# Shaping a nanobody against a single-stranded DNA-binding protein

A tryptophan presents its broad ring from a strand of the target, a single-stranded DNA-binding protein from Bacteroidales. The site also takes in neighboring strands and a tail rich in acidic residues and tyrosines.

Target sequence: MEQLNRIELRGNVGSVRLQAVGDKQVAKLTVATNYIYKGKDGEAVIETTWHNVTAWEGKNIANLSKVEKGDKVHILGRLRNQKFIGNDGVERTAYDVLASKLEILDEDEYLQYES

Starting nanobody: QVQLQESGGGLVQPGSSLRLSCAASGFDLDDDYLHWVRQAPGKGPEWVSIILVLFKIINYATSVKGRFSISRDNPSKTLYLQMNSLRPEDSAVYYCARKPMGPRTRIVTPGGIDYRGQGTQVTVSS

Backbone model:
Amino acid sequence: MEQLNRIELRGNVGSVRLQAVGDKQVAKLTVATNYIYKGKDGEAVIETTWHNVTAWEGKNIANLSKVEKGDKVHILGRLRNQKFIGNDGVERTAYDVLASKLEILDEDEYLQYES
Amino acid sequence: QVQLQESGGGLVQPGSSLRLSCAASGFDLDDDYLHWVRQAPGKGPEWVSIILVLFKIINYATSVKGRFSISRDNPSKTLYLQMNSLRPEDSAVYYCARKPMGPRTRIVTPGGIDYRGQGTQVTVSS
Repeated sequence: MEQLNRIELRGNVGSVRLQAVGDKQVAKLTVATNYIYKGKDGEAVIETTWHNVTAWEGKNIANLSKVEKGDKVHILGRLRNQKFIGNDGVERTAYDVLASKLEILDEDEYLQYES
Repeated sequence: QVQLQESGGGLVQPGSSLRLSCAASGFDLDDDYLHWVRQAPGKGPEWVSIILVLFKIINYATSVKGRFSISRDNPSKTLYLQMNSLRPEDSAVYYCARKPMGPRTRIVTPGGIDYRGQGTQVTVSS
């Protein structure tokens, strides 16, 4: 059975850092996804999760120079981690999504919630 | 340092319109929840409207939905509340407020609001 590591996100861009590496571009994004539910008192609650996304320019990747804060994006990729030694000598793990698809979606209307 | 200052209130007749302004500094308007809250004499605060541009979220209290419109202009760092078809029950001091984005946000409750300005008085009277 083929192994599976697939992450799919649809959310809003929080930040974009674009960098040239050799003759290719890479973007480091933060993307927020929201889960909305009714709290104990019946109020609408938004649970926001921030994802780190790495996208290299390439096939199925939108023009990275056009990705802006606030954009709604659809991302397919894989979850990966990287271990590194911090300045304090302690090993830490960072997690990101390496995008294989990145699409800028058309802007939607503002969402309204019933209380 | 976060600063918020309200203006644009006044004495108007029922059915009139007003646009309230909230001058903001010390943060990016698009990244935080921004609220309008109002308080009539002798009453507790009442949440009116919320905007968060980053997630494209807008909501209104049922009593003002369809009549009031929240917006912002990030270059001028100004939050607006357009109030149409004003009624006597809309009379109150109006405050803008910021709630930093956290992992969970309660959309329709005024609890924990840090009022930074003096507010702007809206009086609707015939």

All structures and binding effects here are computed, and confirming them would take experiments. Numbering runs sequentially along each chain, and residues belong to the nanobody unless labeled as the target's. Each variant is built from, and compared with, the best design so far.

## F to Y at position 55, V to L at position 108

This pair is predicted to be harmful. In CDR2, F55 nestles among target N12, A32, N34, T48 and W50, while V108 in CDR3 grazes target E43. The variant has no reliable pose. An added hydroxyl may crowd the ring's surroundings, but either substitution could be responsible.

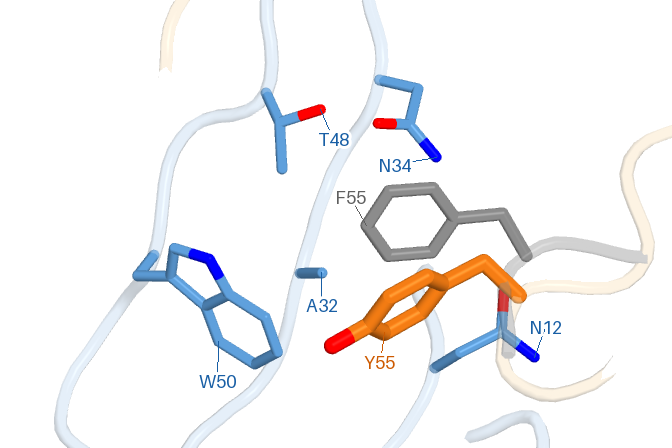
F to Y at position 55 near target N12, N34 and W50, with the old side chain gray, the new one orange and target residues blue. In every panel, a dashed line is a polar contact in that particular model; the text goes by what most predictions agree on, which may be fewer bonds.

## I to N at position 51, L to D at position 54

A weaker binder is expected. Within CDR2, I51 rests on target Y110, and L54 on target W50 and K69. The new contacts are uncertain, but polar replacements plausibly cover these aromatic rings less well.

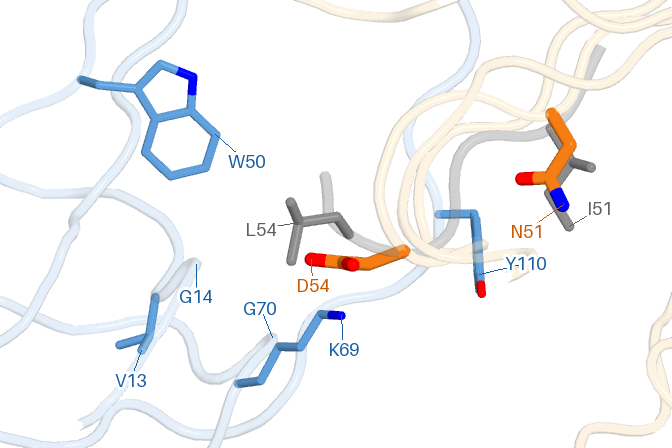
L to D at position 54 and I to N at position 51, overlaid on the earlier pose near target W50, K69 and Y110.

## L to I at position 54, P to G at position 103

The predicted effect is negative. Isoleucine branches closer to the backbone than leucine and may fit target W50 and K69 less comfortably. Glycine could loosen CDR3, where P103 brushes target T48. Without a dependable model, both ideas remain inferences.

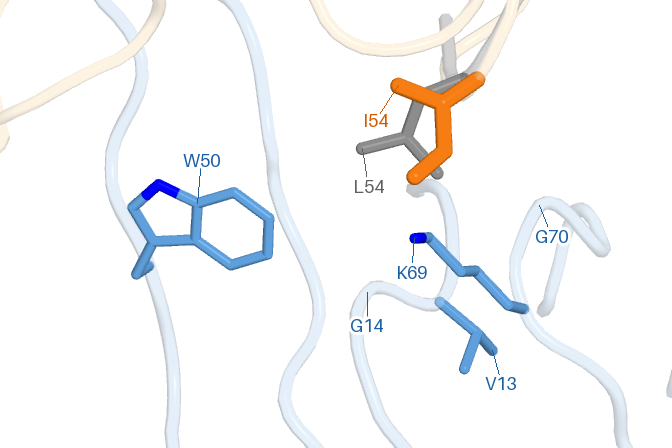
L to I at position 54 beside target W50 and K69.

## R to F at position 104, R to N at position 106

This variant is expected to bind more weakly. In CDR3, R104 forms a salt bridge with target E47, and R106 lightly touches target V45. The replacements cannot be placed confidently, but removing two positive charges may reduce attraction to this acidic stretch.

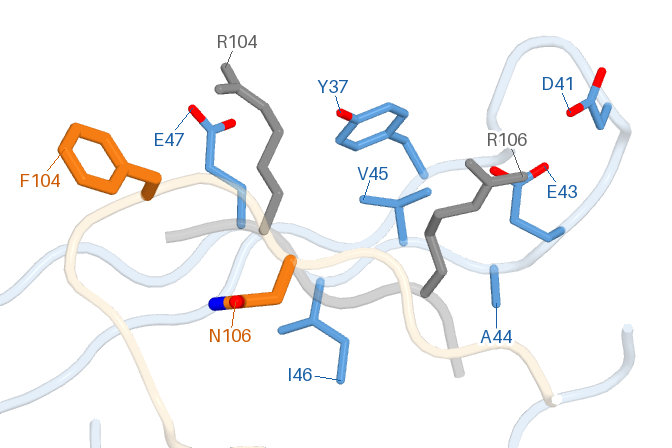
R to F at position 104 and R to N at position 106, overlaid on the earlier pose near target E43, V45 and E47.

## L to Y at position 54, T to L at position 105

Together these substitutions are predicted to be harmful. Both add bulk, one against target W50 and K69, the other where CDR3 skims target I46. Crowding is plausible, although the new arrangement is unresolved. The starting nanobody remains the best design so far.

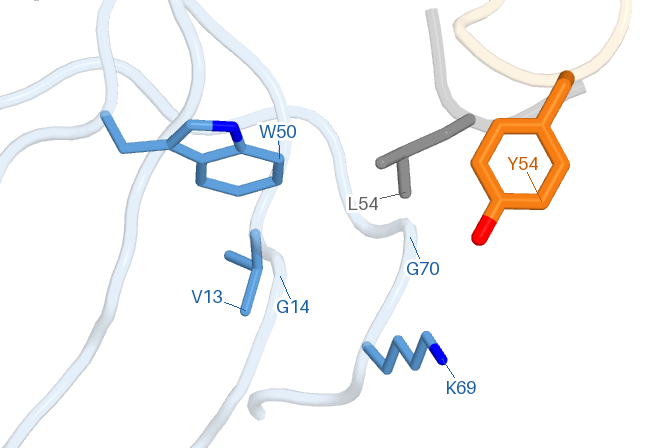
L to Y at position 54 beside target W50 and K69.

## D to Y at position 32, K to R at position 56

The predicted effect is positive, and both substitutions carry forward. In CDR2, R56 keeps lysine's packing against target E107 and Y110 and its backbone hydrogen bond with target L111. It trades a salt bridge with target E107 for a hydrogen bond to that residue's backbone, which may suit arginine's broad array of donors.

Neither residue at CDR1 position 32 makes steady contact, and M101 loses its packing on target W50. The gain cannot be assigned to either substitution alone.

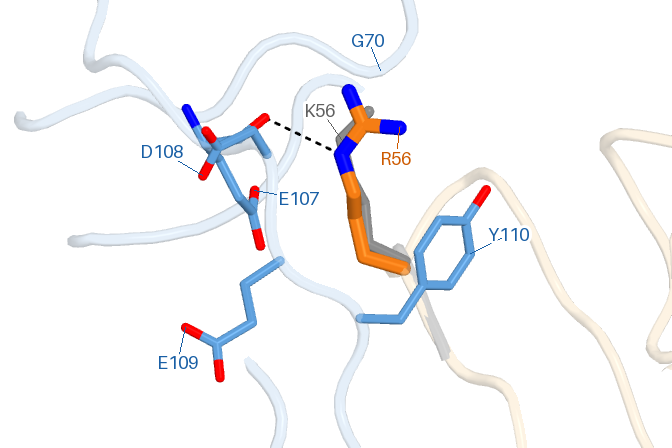
K to R at position 56 near target E107 and Y110.

## I to K at position 107, V to N at position 108

A much weaker binder is expected. I107 pairs its backbone with target A44 and packs against target A44, I46 and Y113, while V108 leans on target E43. No trustworthy pose emerges, but placing lysine's charge in that largely nonpolar cluster is probably costly, and asparagine may compound the loss.

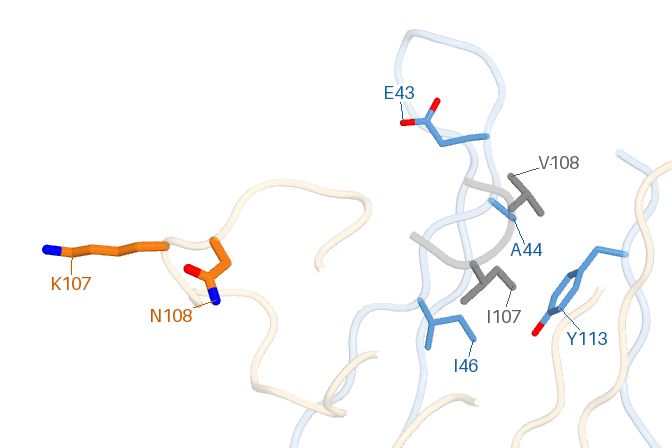
I to K at position 107 and V to N at position 108, overlaid on the earlier pose near target E43, A44, I46 and Y113.

## I to K at position 58, R to V at position 104

This pair is predicted to be harmless, but offers no gain and is not kept. Like isoleucine, K58 packs on target Y110, presumably through its hydrocarbon stem, and bonds backbone to backbone with target L111. V104 has only glancing contacts, so the salt bridge to target E47 appears dispensable here.

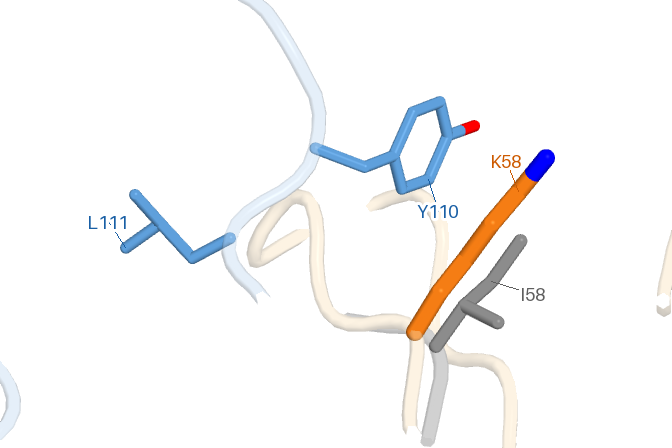
I to K at position 58 beside target Y110 and L111.

## F to Q at position 55, R to D at position 56

The predicted effect is strongly negative. Glutamine removes the ring lodged against target A32 and W50, while aspartate brings negative charge toward target E107. Lost packing and repulsion could both contribute, though the variant's placement is uncertain.

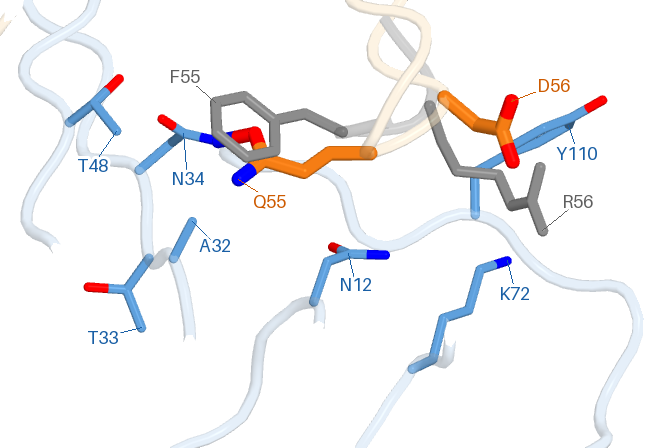
F to Q at position 55 and R to D at position 56 near target N12, A32, K72 and Y110.

## L to Y at position 54, F to I at position 55

This combination is predicted to be very harmful. Beforehand, L54 lies against target K69 and F55 fills its niche beside target W50. The model gives no firm new contacts, but the result suggests that the aliphatic and aromatic side chains cannot simply trade places.

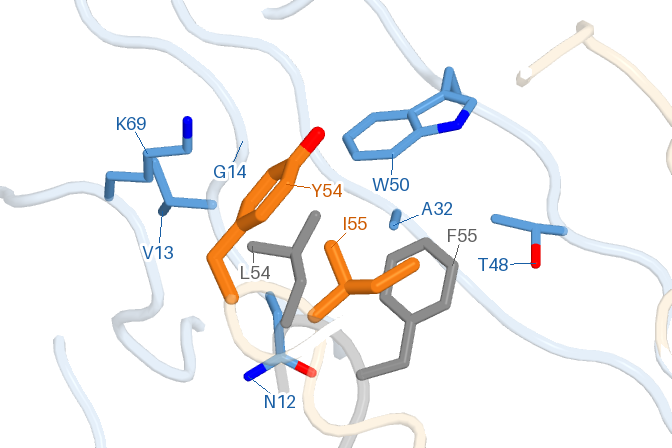
L to Y at position 54 and F to I at position 55 near target A32, W50 and K69.

## F to W at position 55, R to V at position 104

Binding is expected to be much weaker. Valine at 104, which forfeits the salt bridge to target E47, is tolerated alongside K58, so suspicion falls on tryptophan. Its double ring may be too large for the space around target A32 and N34, although no reliable pose shows this.

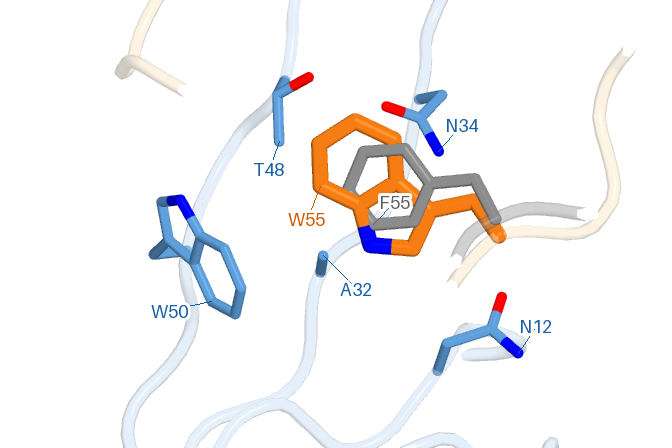
F to W at position 55 among target A32, N34 and W50.

## R to H at position 104, V to E at position 108

This variant is expected to be a stronger binder and becomes the best design so far. H104 gives up the salt bridge but still packs on target E47, and adds a hydrogen bond to target Y37. Whereas valine rests on target E43, E108 packs on target A44 and Y113 and hydrogen bonds to target Y113 and S115. Framework Y60 also gains contact with target Q112. Better polar pairing at either substituted position may explain the benefit.

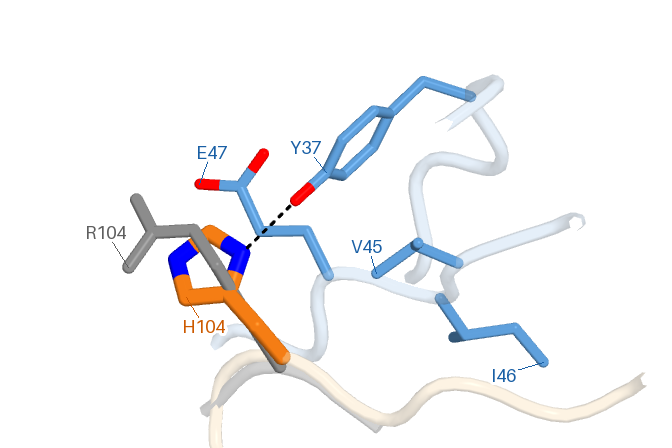
R to H at position 104 near target Y37 and E47.

## R to S at position 56, G to S at position 102

The predicted effect is sharply negative. R56 lies along target D108 and Y110, a span probably beyond serine's reach. G102 only grazes target T48, but may permit a CDR3 turn that serine resists. The variant's own contacts are unresolved.

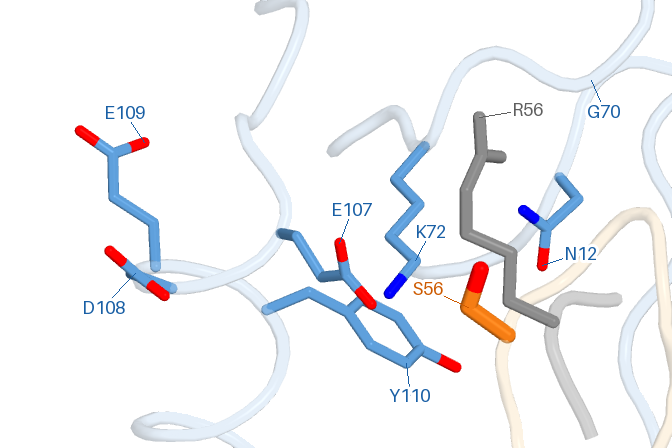
R to S at position 56 near target D108 and Y110.

## H to T at position 104, G to E at position 111

The predicted effect is neutral, and the variant is not kept. T104 retains packing on target E47 without the bond to target Y37. Position 111 in CDR3 makes no steady contact before or after. Elsewhere, some contacts with target Q112 and Y113 disappear, perhaps offset by a new bond from E108 to the backbone of target A44.

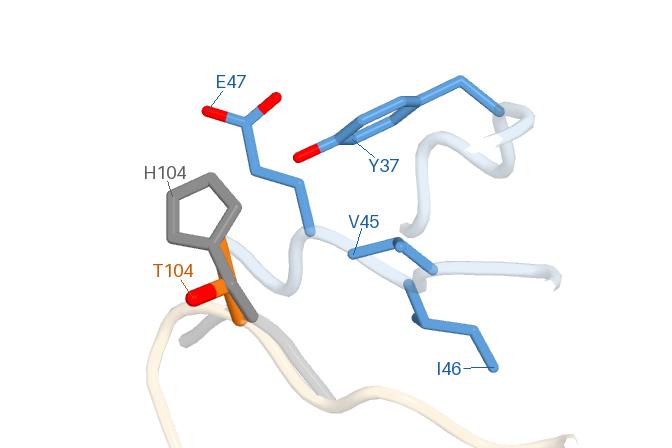
H to T at position 104 near target Y37 and E47.

## I to Y at position 57, H to F at position 104

These substitutions are predicted to be harmful. In CDR2, Y57 keeps isoleucine's contact with target Y113 and adds target I36 and I46. F104 packs on target V45 and E47 but lacks the bond to target Y37. Although R56 gains a salt bridge to target E107, N59 and I107 lose packing on target Y113, and E108 loses its hydrogen bond there. Disturbing that cluster may outweigh the gains.

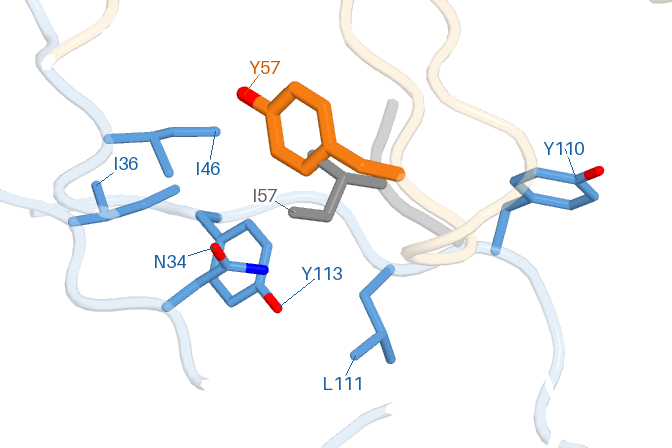
I to Y at position 57 among target I36, I46 and Y113.

## L to I at position 52, G to E at position 111

This pair is predicted to be very helpful, and both substitutions are kept. In CDR2, I52 brushes target I46 as well as target Y110, which leucine already skims. E111 has no steady partner. Elsewhere, D30 meets target K69, F55 reaches target I46, and N59 hydrogen bonds to target Q112, while H104 loses its bond to target Y37 and R106 its packing on target E43. Direct contacts do not explain so large a gain; the loops may settle differently.

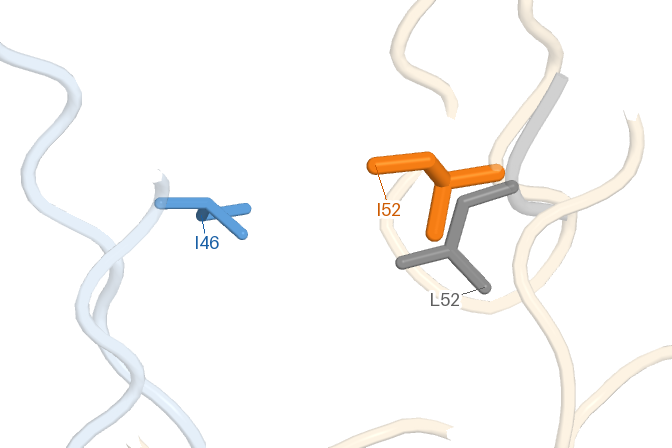
L to I at position 52 beside target I46.

## What this target wants from a binder

The best design overall carries Y32, I52, R56, H104, E108 and E111, and is expected to be a much stronger binder than the start.

Final sequence: QVQLQESGGGLVQPGSSLRLSCAASGFDLDDYYLHWVRQAPGKGPEWVSIIIVLFRIINYATSVKGRFSISRDNPSKTLYLQMNSLRPEDSAVYYCARKPMGPHTRIETPEGIDYRGQGTQVTVSS

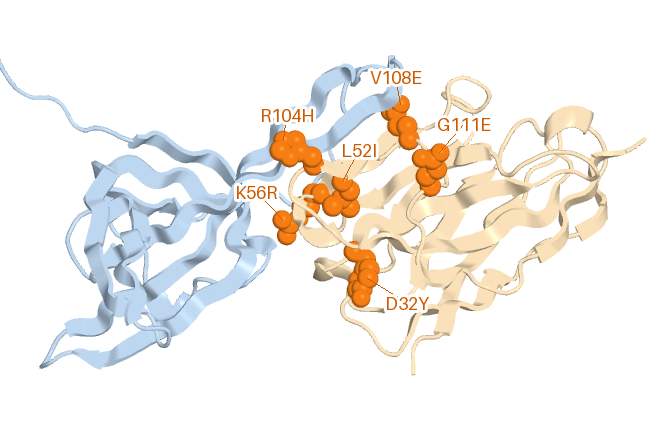
The final complex, with the target pale blue, the nanobody pale orange and side chains that differ from the start as orange spheres.

The predictions favor a closely fitted, nonpolar CDR2: leucine at 54 against target W50 and K69, and phenylalanine at 55 among target N12, A32, N34, I46 and T48. Along the target's tail, they favor I51 on target Y110, a long, positive side chain at 56, and backbone pairing through 56 and 58.

CDR3 pairs its backbone with target A44, I46 and T48. Hydrophobic I107 and hydrogen-bonding E108 join I57 and N59 around target Y113. Complementary charges complete the modeled interface, with D28 and D31 meeting target K69, and R106 meeting target D41 and E43.

Positions 58 and 104 appear to tolerate some variety. The predictions disfavor reshaping 54 or 55, shortening 56, charging 107 or disturbing contacts around target Y113. Because every variant changes two residues, each of these preferences remains an inference.